Shaping a minibinder against an ATP diphosphatase

The surface this binder covers on the ATP diphosphatase from Glaciecola is made of helices and their adjoining loops, where leucines and isoleucines lie among polar and charged side chains. The binder, 66 residues long, meets it with two helices. Every structure and binding effect described here comes from computation rather than measurement.

Target sequence: MTNDAIKLIPESLLQKALNIQLECANLGFDWPEVGPVFDKVLEEIEEVRAEVYTQQQQQDKIEDEIGDLFFAVVNLSRHLDVNPDLALKKANEKFCKRFLLVQKFAANEDLELTSLRFDALERLWQKAKKTLNDAKHPAT

Starting binder: SKEEVIEDYLIPLRHYRNSMASLKIQLKRADGKRRRYILRRMRRLIRLKKQAGKDYVEAMEEAEKQ

A model of the two together, with the target as the first chain:
Amino acid sequence: MTNDAIKLIPESLLQKALNIQLECANLGFDWPEVGPVFDKVLEEIEEVRAEVYTQQQQQDKIEDEIGDLFFAVVNLSRHLDVNPDLALKKANEKFCKRFLLVQKFAANEDLELTSLRFDALERLWQKAKKTLNDAKHPAT
Amino acid sequence: SKEEVIEDYLIPLRHYRNSMASLKIQLKRADGKRRRYILRRMRRLIRLKKQAGKDYVEAMEEAEKQ
């Protein structure tokens, strides 16, 4: 059972999945190595892919497989000792920082973002990525 | 905000504490390959907690300069 430090703040769905997995692990229901955990994530990705590419896809089946994928990724984060909420928060912030730079670079080149083809957008994205990496502290 | 940055340093510490507590429970019943895996994860958590603690102290000191 998780300790009291988390119960005073509204629990995110990622944290709820993590807590379920911890309780199961405490009962012995867990993988004895990380390999199968990676394999499960890959399996869930392929199940989503398979449903998306059928002519008679069902939206509730897609929803189920996406849910399973989230749960598997949380389980991988747990085995790798990564808090999933913090990891996702940092990914969101990183994306937003890069996108703001893409907007700045486009403006500096007198380009409209909405008019750019993918390869031009990719170029600006790679430039923003390099700019932020060159400025970044080693710990990140 | 500074409060949000400080909280981001506390989240890993709480996570490592909870993970370690769970691994200690699991260790009581584990043997063979499972036991070796749990011990390896516990050793990794010890290193991660030490670094996160240093990061937290540095973040608190930087916040006090502001």

At the start, binder helix 1 runs past target K89, L86, N83 and N26, while helix 2 faces target P32, E33 and the stretch from R78 to D81. All mutations are in the binder. Each mutant is built on and compared with the baseline, the best design so far.

1. What does P12N+Y16F do in helix 1? Prediction: affinity increases, and this mutant becomes the baseline. Binder N12 lies against target L86 as the proline did, and F16 gives up the tyrosine's faint contact with target D81. Binder L10 and I11 now reach target I9, although H15 loses contact with target L18 and V82. Removing a proline may let the helix settle better, but neither mutation is tested alone.

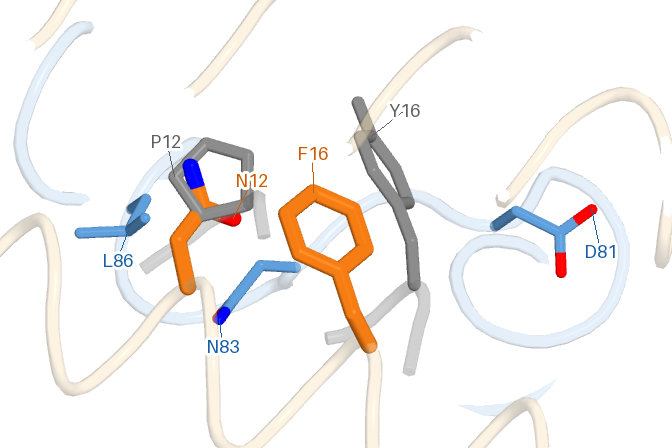
P12N+Y16F near target D81, N83 and L86, with old side chains in gray, new ones in orange and target residues in blue. Only one of the repeated predictions is pictured each time, with dashes for its possible hydrogen bonds; a bond that most other predictions lack is treated as absent in the text.

2. How does N18E, further along that helix, fare? Prediction: affinity is about the same, so the baseline stays. The asparagine only grazes target Q15, N19 and L22, whereas the glutamate hydrogen-bonds to Q15. Binder H15 meanwhile loses its bond to the target D81 backbone, so gains and losses may cancel.

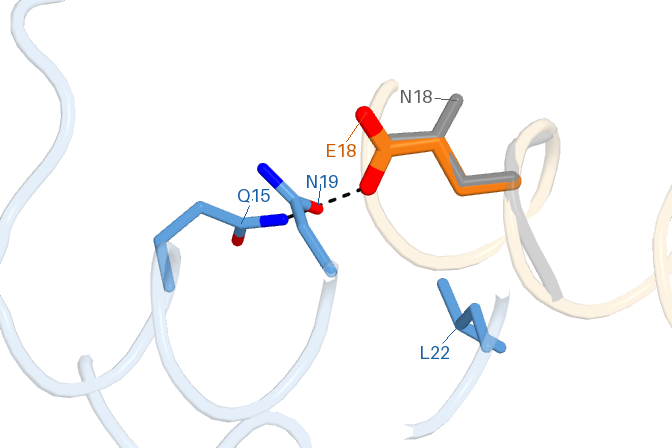
N18E beside target Q15, N19 and L22.

3. What follows from K33A in helix 2? Prediction: no real change in affinity, and the mutation is not kept. The lysine forms a salt bridge with target E33, and alanine makes no lasting contact. That ion pair seems to be worth little, as is common where water competes for the charges.

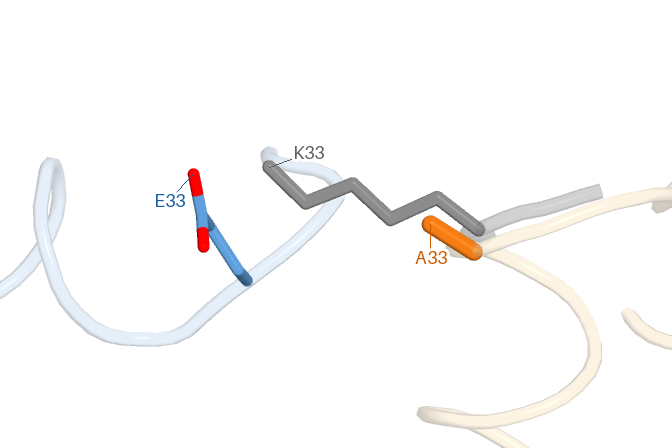
K33A with target E33.

4. And S22H+L45F, one mutation in each helix? Prediction: affinity decreases, and the pair is dropped. Binder H22 keeps the serine's contact with target L22 and its hydrogen bond to N26, while F45 meets target D81 as the leucine did. Elsewhere hydrogen bonds form, but binder L10 leaves target A5 and I9, and binder D8 loses packing against target K89 and nears the like-charged E93. The larger rings may shift the binder, though either could be responsible.

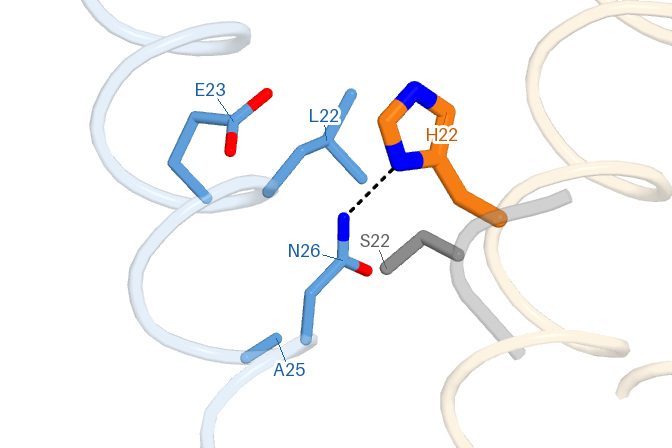
S22H among target L22, E23, A25 and N26.

5. Where does Q26Y in helix 1 lead? Prediction: affinity decreases sharply, leaving the baseline in place. The glutamine rests against target A25, whereas the tyrosine reaches target G28 and D30 and hydrogen-bonds to the D30 backbone. These new contacts do not explain the drop; perhaps the bulky ring fits poorly against the loop.

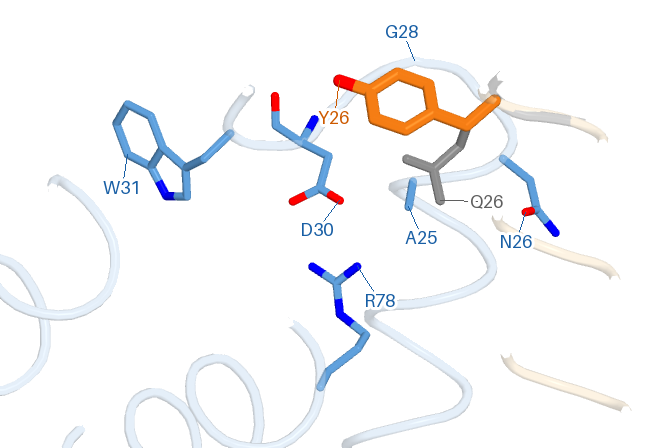
Q26Y near target A25, N26, G28 and D30.

6. What happens with I11V+R41V? Prediction: a large decrease in affinity, and the mutant is discarded. No reliable bound arrangement emerges. In the baseline, binder I11 nestles against target I9 and L86, while R41 forms a salt bridge with target D81 and hydrogen-bonds to the backbone of R78 and H79. Valine shortens the first side chain and removes the second's charge and reach, possibly loosening both helices at once.

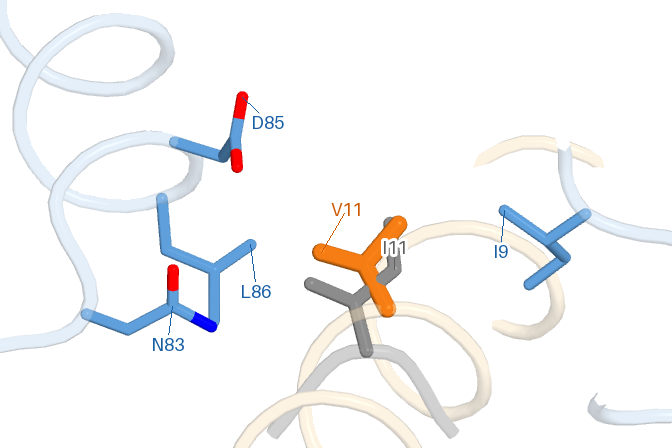
I11V with target I9, N83, D85 and L86.

7. What about H15F in helix 1? Prediction: affinity increases, making this the new baseline. The histidine touches target N83 and hydrogen-bonds to the D81 backbone. Phenylalanine gives up that bond but fits against target L18, D81, V82, N83 and P84, and binder R14 gains contact with target Q15. With leucine, valine and proline lining the site, a nonpolar ring plausibly suits it better than a polar one.

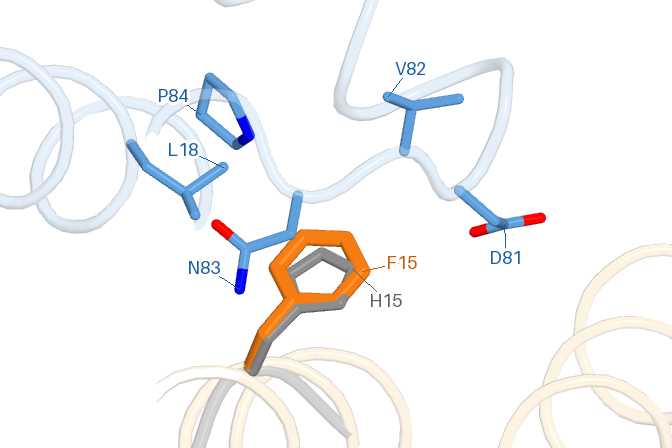
H15F among target L18, D81, V82, N83 and P84.

8. How does F15L+R34W compare? Prediction: affinity decreases, so neither mutation is carried forward. Of the phenylalanine's partners, leucine retains only target N83. Binder W34 lies against target D30 and P32 but lacks the arginine's hydrogen bond to the D30 backbone. An underfilled site at position 15 is a likely cause, although the two effects cannot be separated.

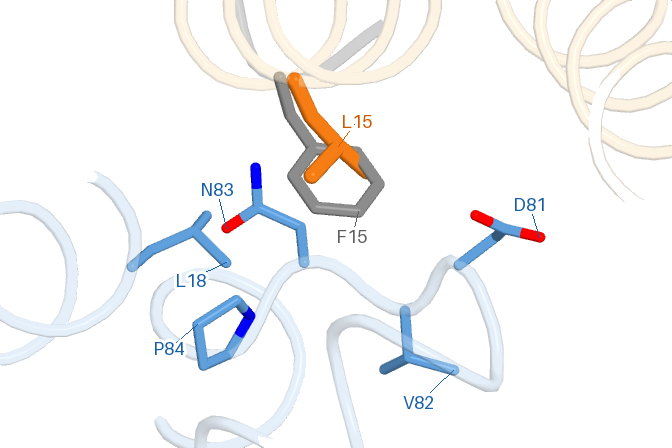
F15L with target L18, D81, V82, N83 and P84.

9. What is the effect of R14W in helix 1? Prediction: affinity decreases, and the arginine stays. It lies along target I6, I9 and Q15 and hydrogen-bonds to the I9 backbone. Tryptophan keeps I6 and Q15 and adds target L18 and N19, but loses I9 altogether. This spot appears to prefer a long, flexible hydrogen-bond donor to a rigid ring.

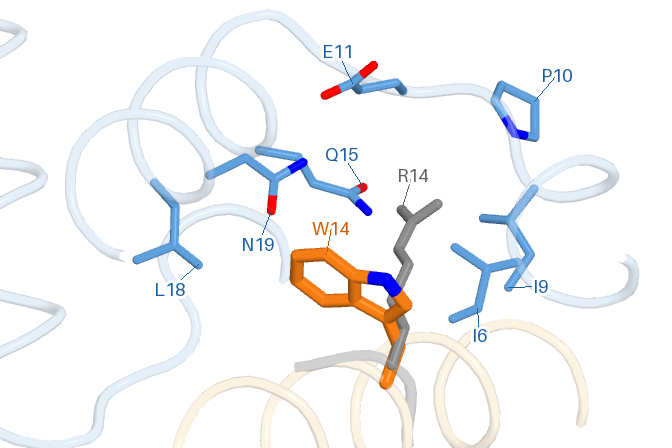
R14W near target I6, I9, Q15, L18 and N19.

10. Does A21S in the same helix alter anything? Prediction: affinity holds steady, as does the baseline. Neither alanine nor serine makes lasting contact with the target, so the added hydroxyl presumably finds no partner there.

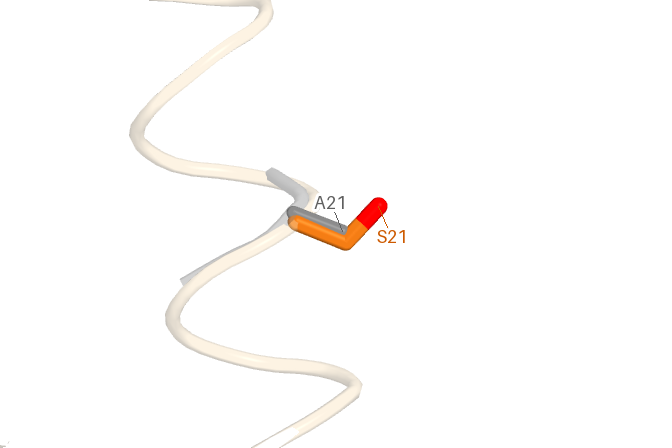
A21S, with no target residue close enough to be drawn.

11. What comes of L39E+M60I in helix 2? Prediction: essentially unchanged affinity, and the pair is set aside. Both positions are off the interface before and after. Binder R34 loses its hydrogen bond to the target D30 backbone, apparently at little cost.

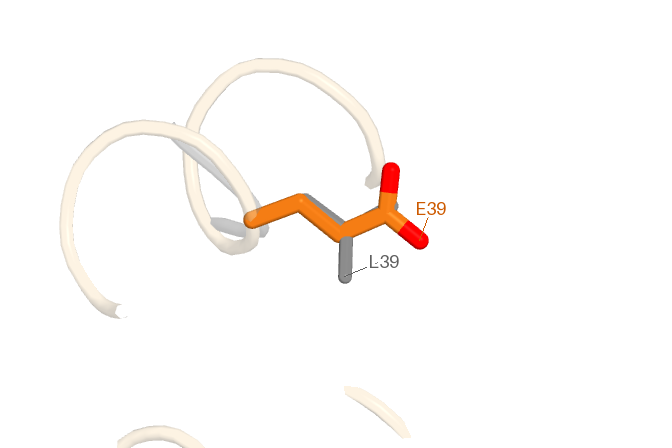
L39E, with no target residue near enough to show.

12. How does the design respond to R29Y in helix 1? Prediction: affinity neither increases nor decreases appreciably, so the baseline stands. The arginine merely brushes target N26, L27 and G28, and the tyrosine makes no stable contact. There seems little to lose at this edge.

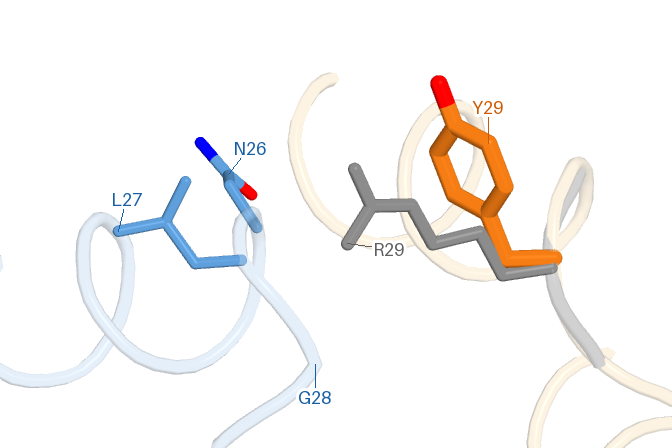
R29Y near target N26, L27 and G28.

13. And L39E+K65A in helix 2? Prediction: affinity remains about level, and the mutant is not adopted. Neither position engages the target with either side chain. The binder becomes less positive overall, but charge away from the interface seems to matter little here.

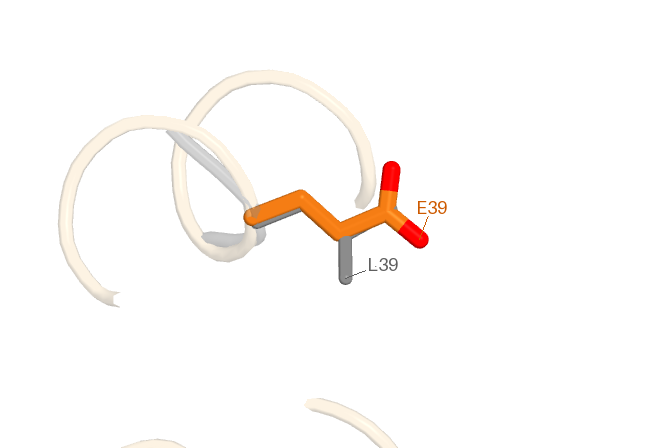
L39E, without any target residue in drawing range.

14. What does R29V+R41H bring? Prediction: affinity decreases, and the baseline is retained. Binder V29 loses only the arginine's glancing contacts. H41 still touches target H79 and D81 and hydrogen-bonds to both, but the salt bridge to D81 and the bond to the R78 backbone are gone. Since position 29 tolerates tyrosine, position 41 is the likelier cause.

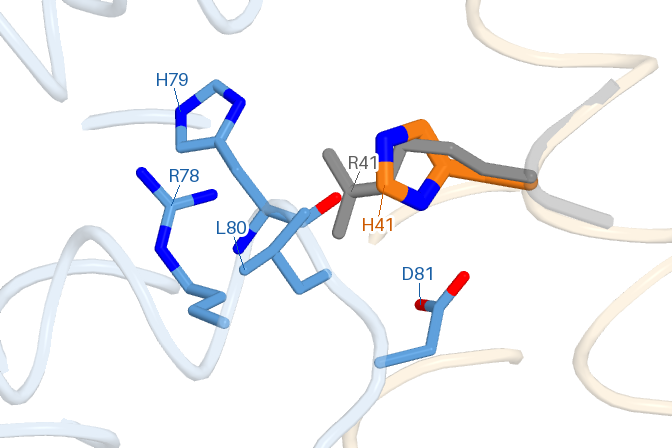
R41H with target R78, H79, L80 and D81.

15. How does E4Y+F15Y turn out in helix 1? Prediction: affinity decreases, and both mutations are left behind. Binder E4 forms a salt bridge with target K89, despite the like-charged E93 nearby, while Y4 hardly reaches K89. Y15 keeps all the phenylalanine's partners and adds a hydrogen bond to the target V82 backbone. The cost could lie in the lost ion pair, in burying a hydroxyl, or in both.

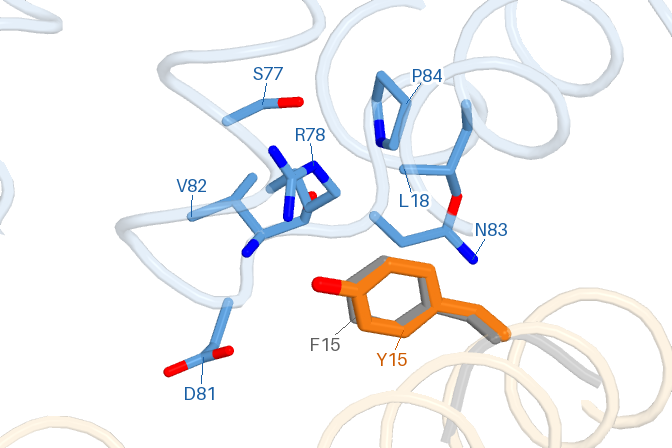
F15Y among target L18, D81, V82, N83 and P84.

16. What does L39E do alone? Prediction: affinity is much as before, and the baseline is unchanged. Neither leucine nor glutamate holds any contact with the target, in keeping with both double mutants that include this mutation.

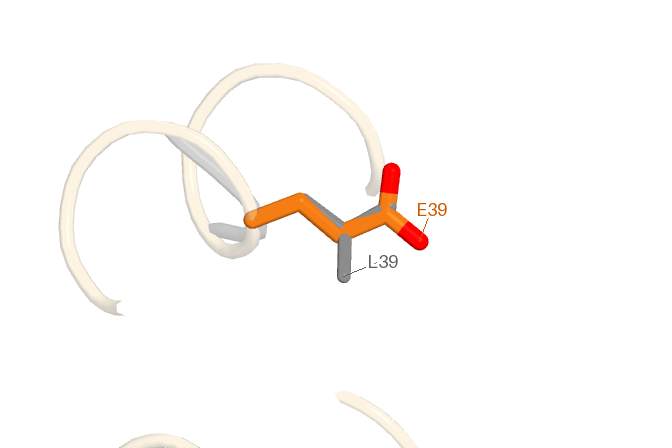
L39E, with no target residue close enough to appear.

17. What does R41H do alone? Prediction: affinity decreases, so the arginine is kept. Histidine again trades the salt bridge with target D81 for a hydrogen bond and loses the target R78 backbone, while binder R44 loses contact with target L80. This mutation is therefore enough to lower predicted affinity, probably because histidine is shorter and mostly uncharged.

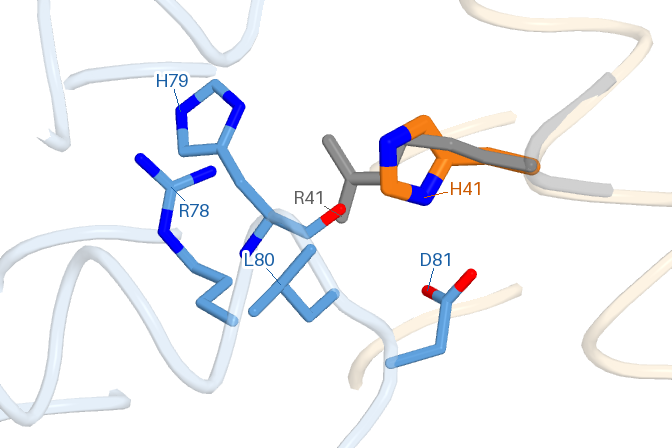
R41H beside target R78, H79, L80 and D81.

The best design overall is mutant 7, carrying P12N+Y16F+H15F. Its predicted affinity is far higher than that of the starting binder, and its interface is modelled with confidence.

Final binder: SKEEVIEDYLINLRFFRNSMASLKIQLKRADGKRRRYILRRMRRLIRLKKQAGKDYVEAMEEAEKQ

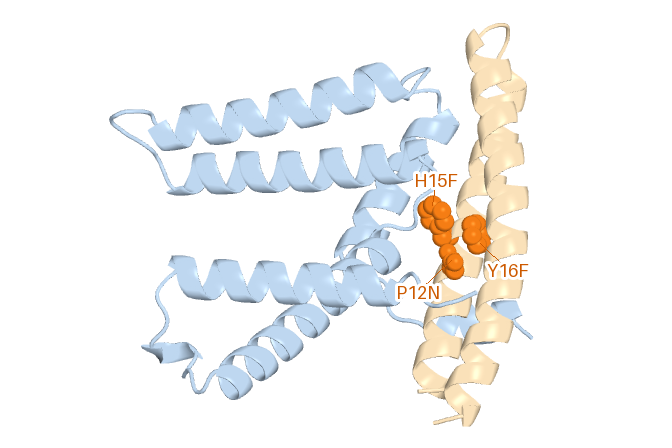
The whole final complex, with the target in pale blue, the binder in pale orange and side chains that differ from the start as orange spheres.

What does this target want from a binder? On helix 1, the predictions favor a nonpolar aromatic ring at position 15, against target L18, V82 and P84, and a long hydrogen-bond donor at 14, reaching the target I9 backbone. They also favor N12 with F16, tested only together. The modelled interface further rests on aliphatic binder L10 and I11 near target I9, and acidic E4 and D8 beside target K89. On helix 2, the predictions favor arginine at 41, paired with target D81. Binder R44 shares that aspartate and Y37 bonds to target H79, though neither is varied.

The predictions argue against tyrosine at 26, tryptophan at 14 and histidine at 41. Shortening 11 and 41 together is very costly, and leucine or tyrosine at 15 and rings at 4, 22, 34 or 45 are suspect, though seen only in pairs. The substitutions tried at 18, 21, 33, 39, 60 and 65, like tyrosine at 29, leave predicted affinity about where it is.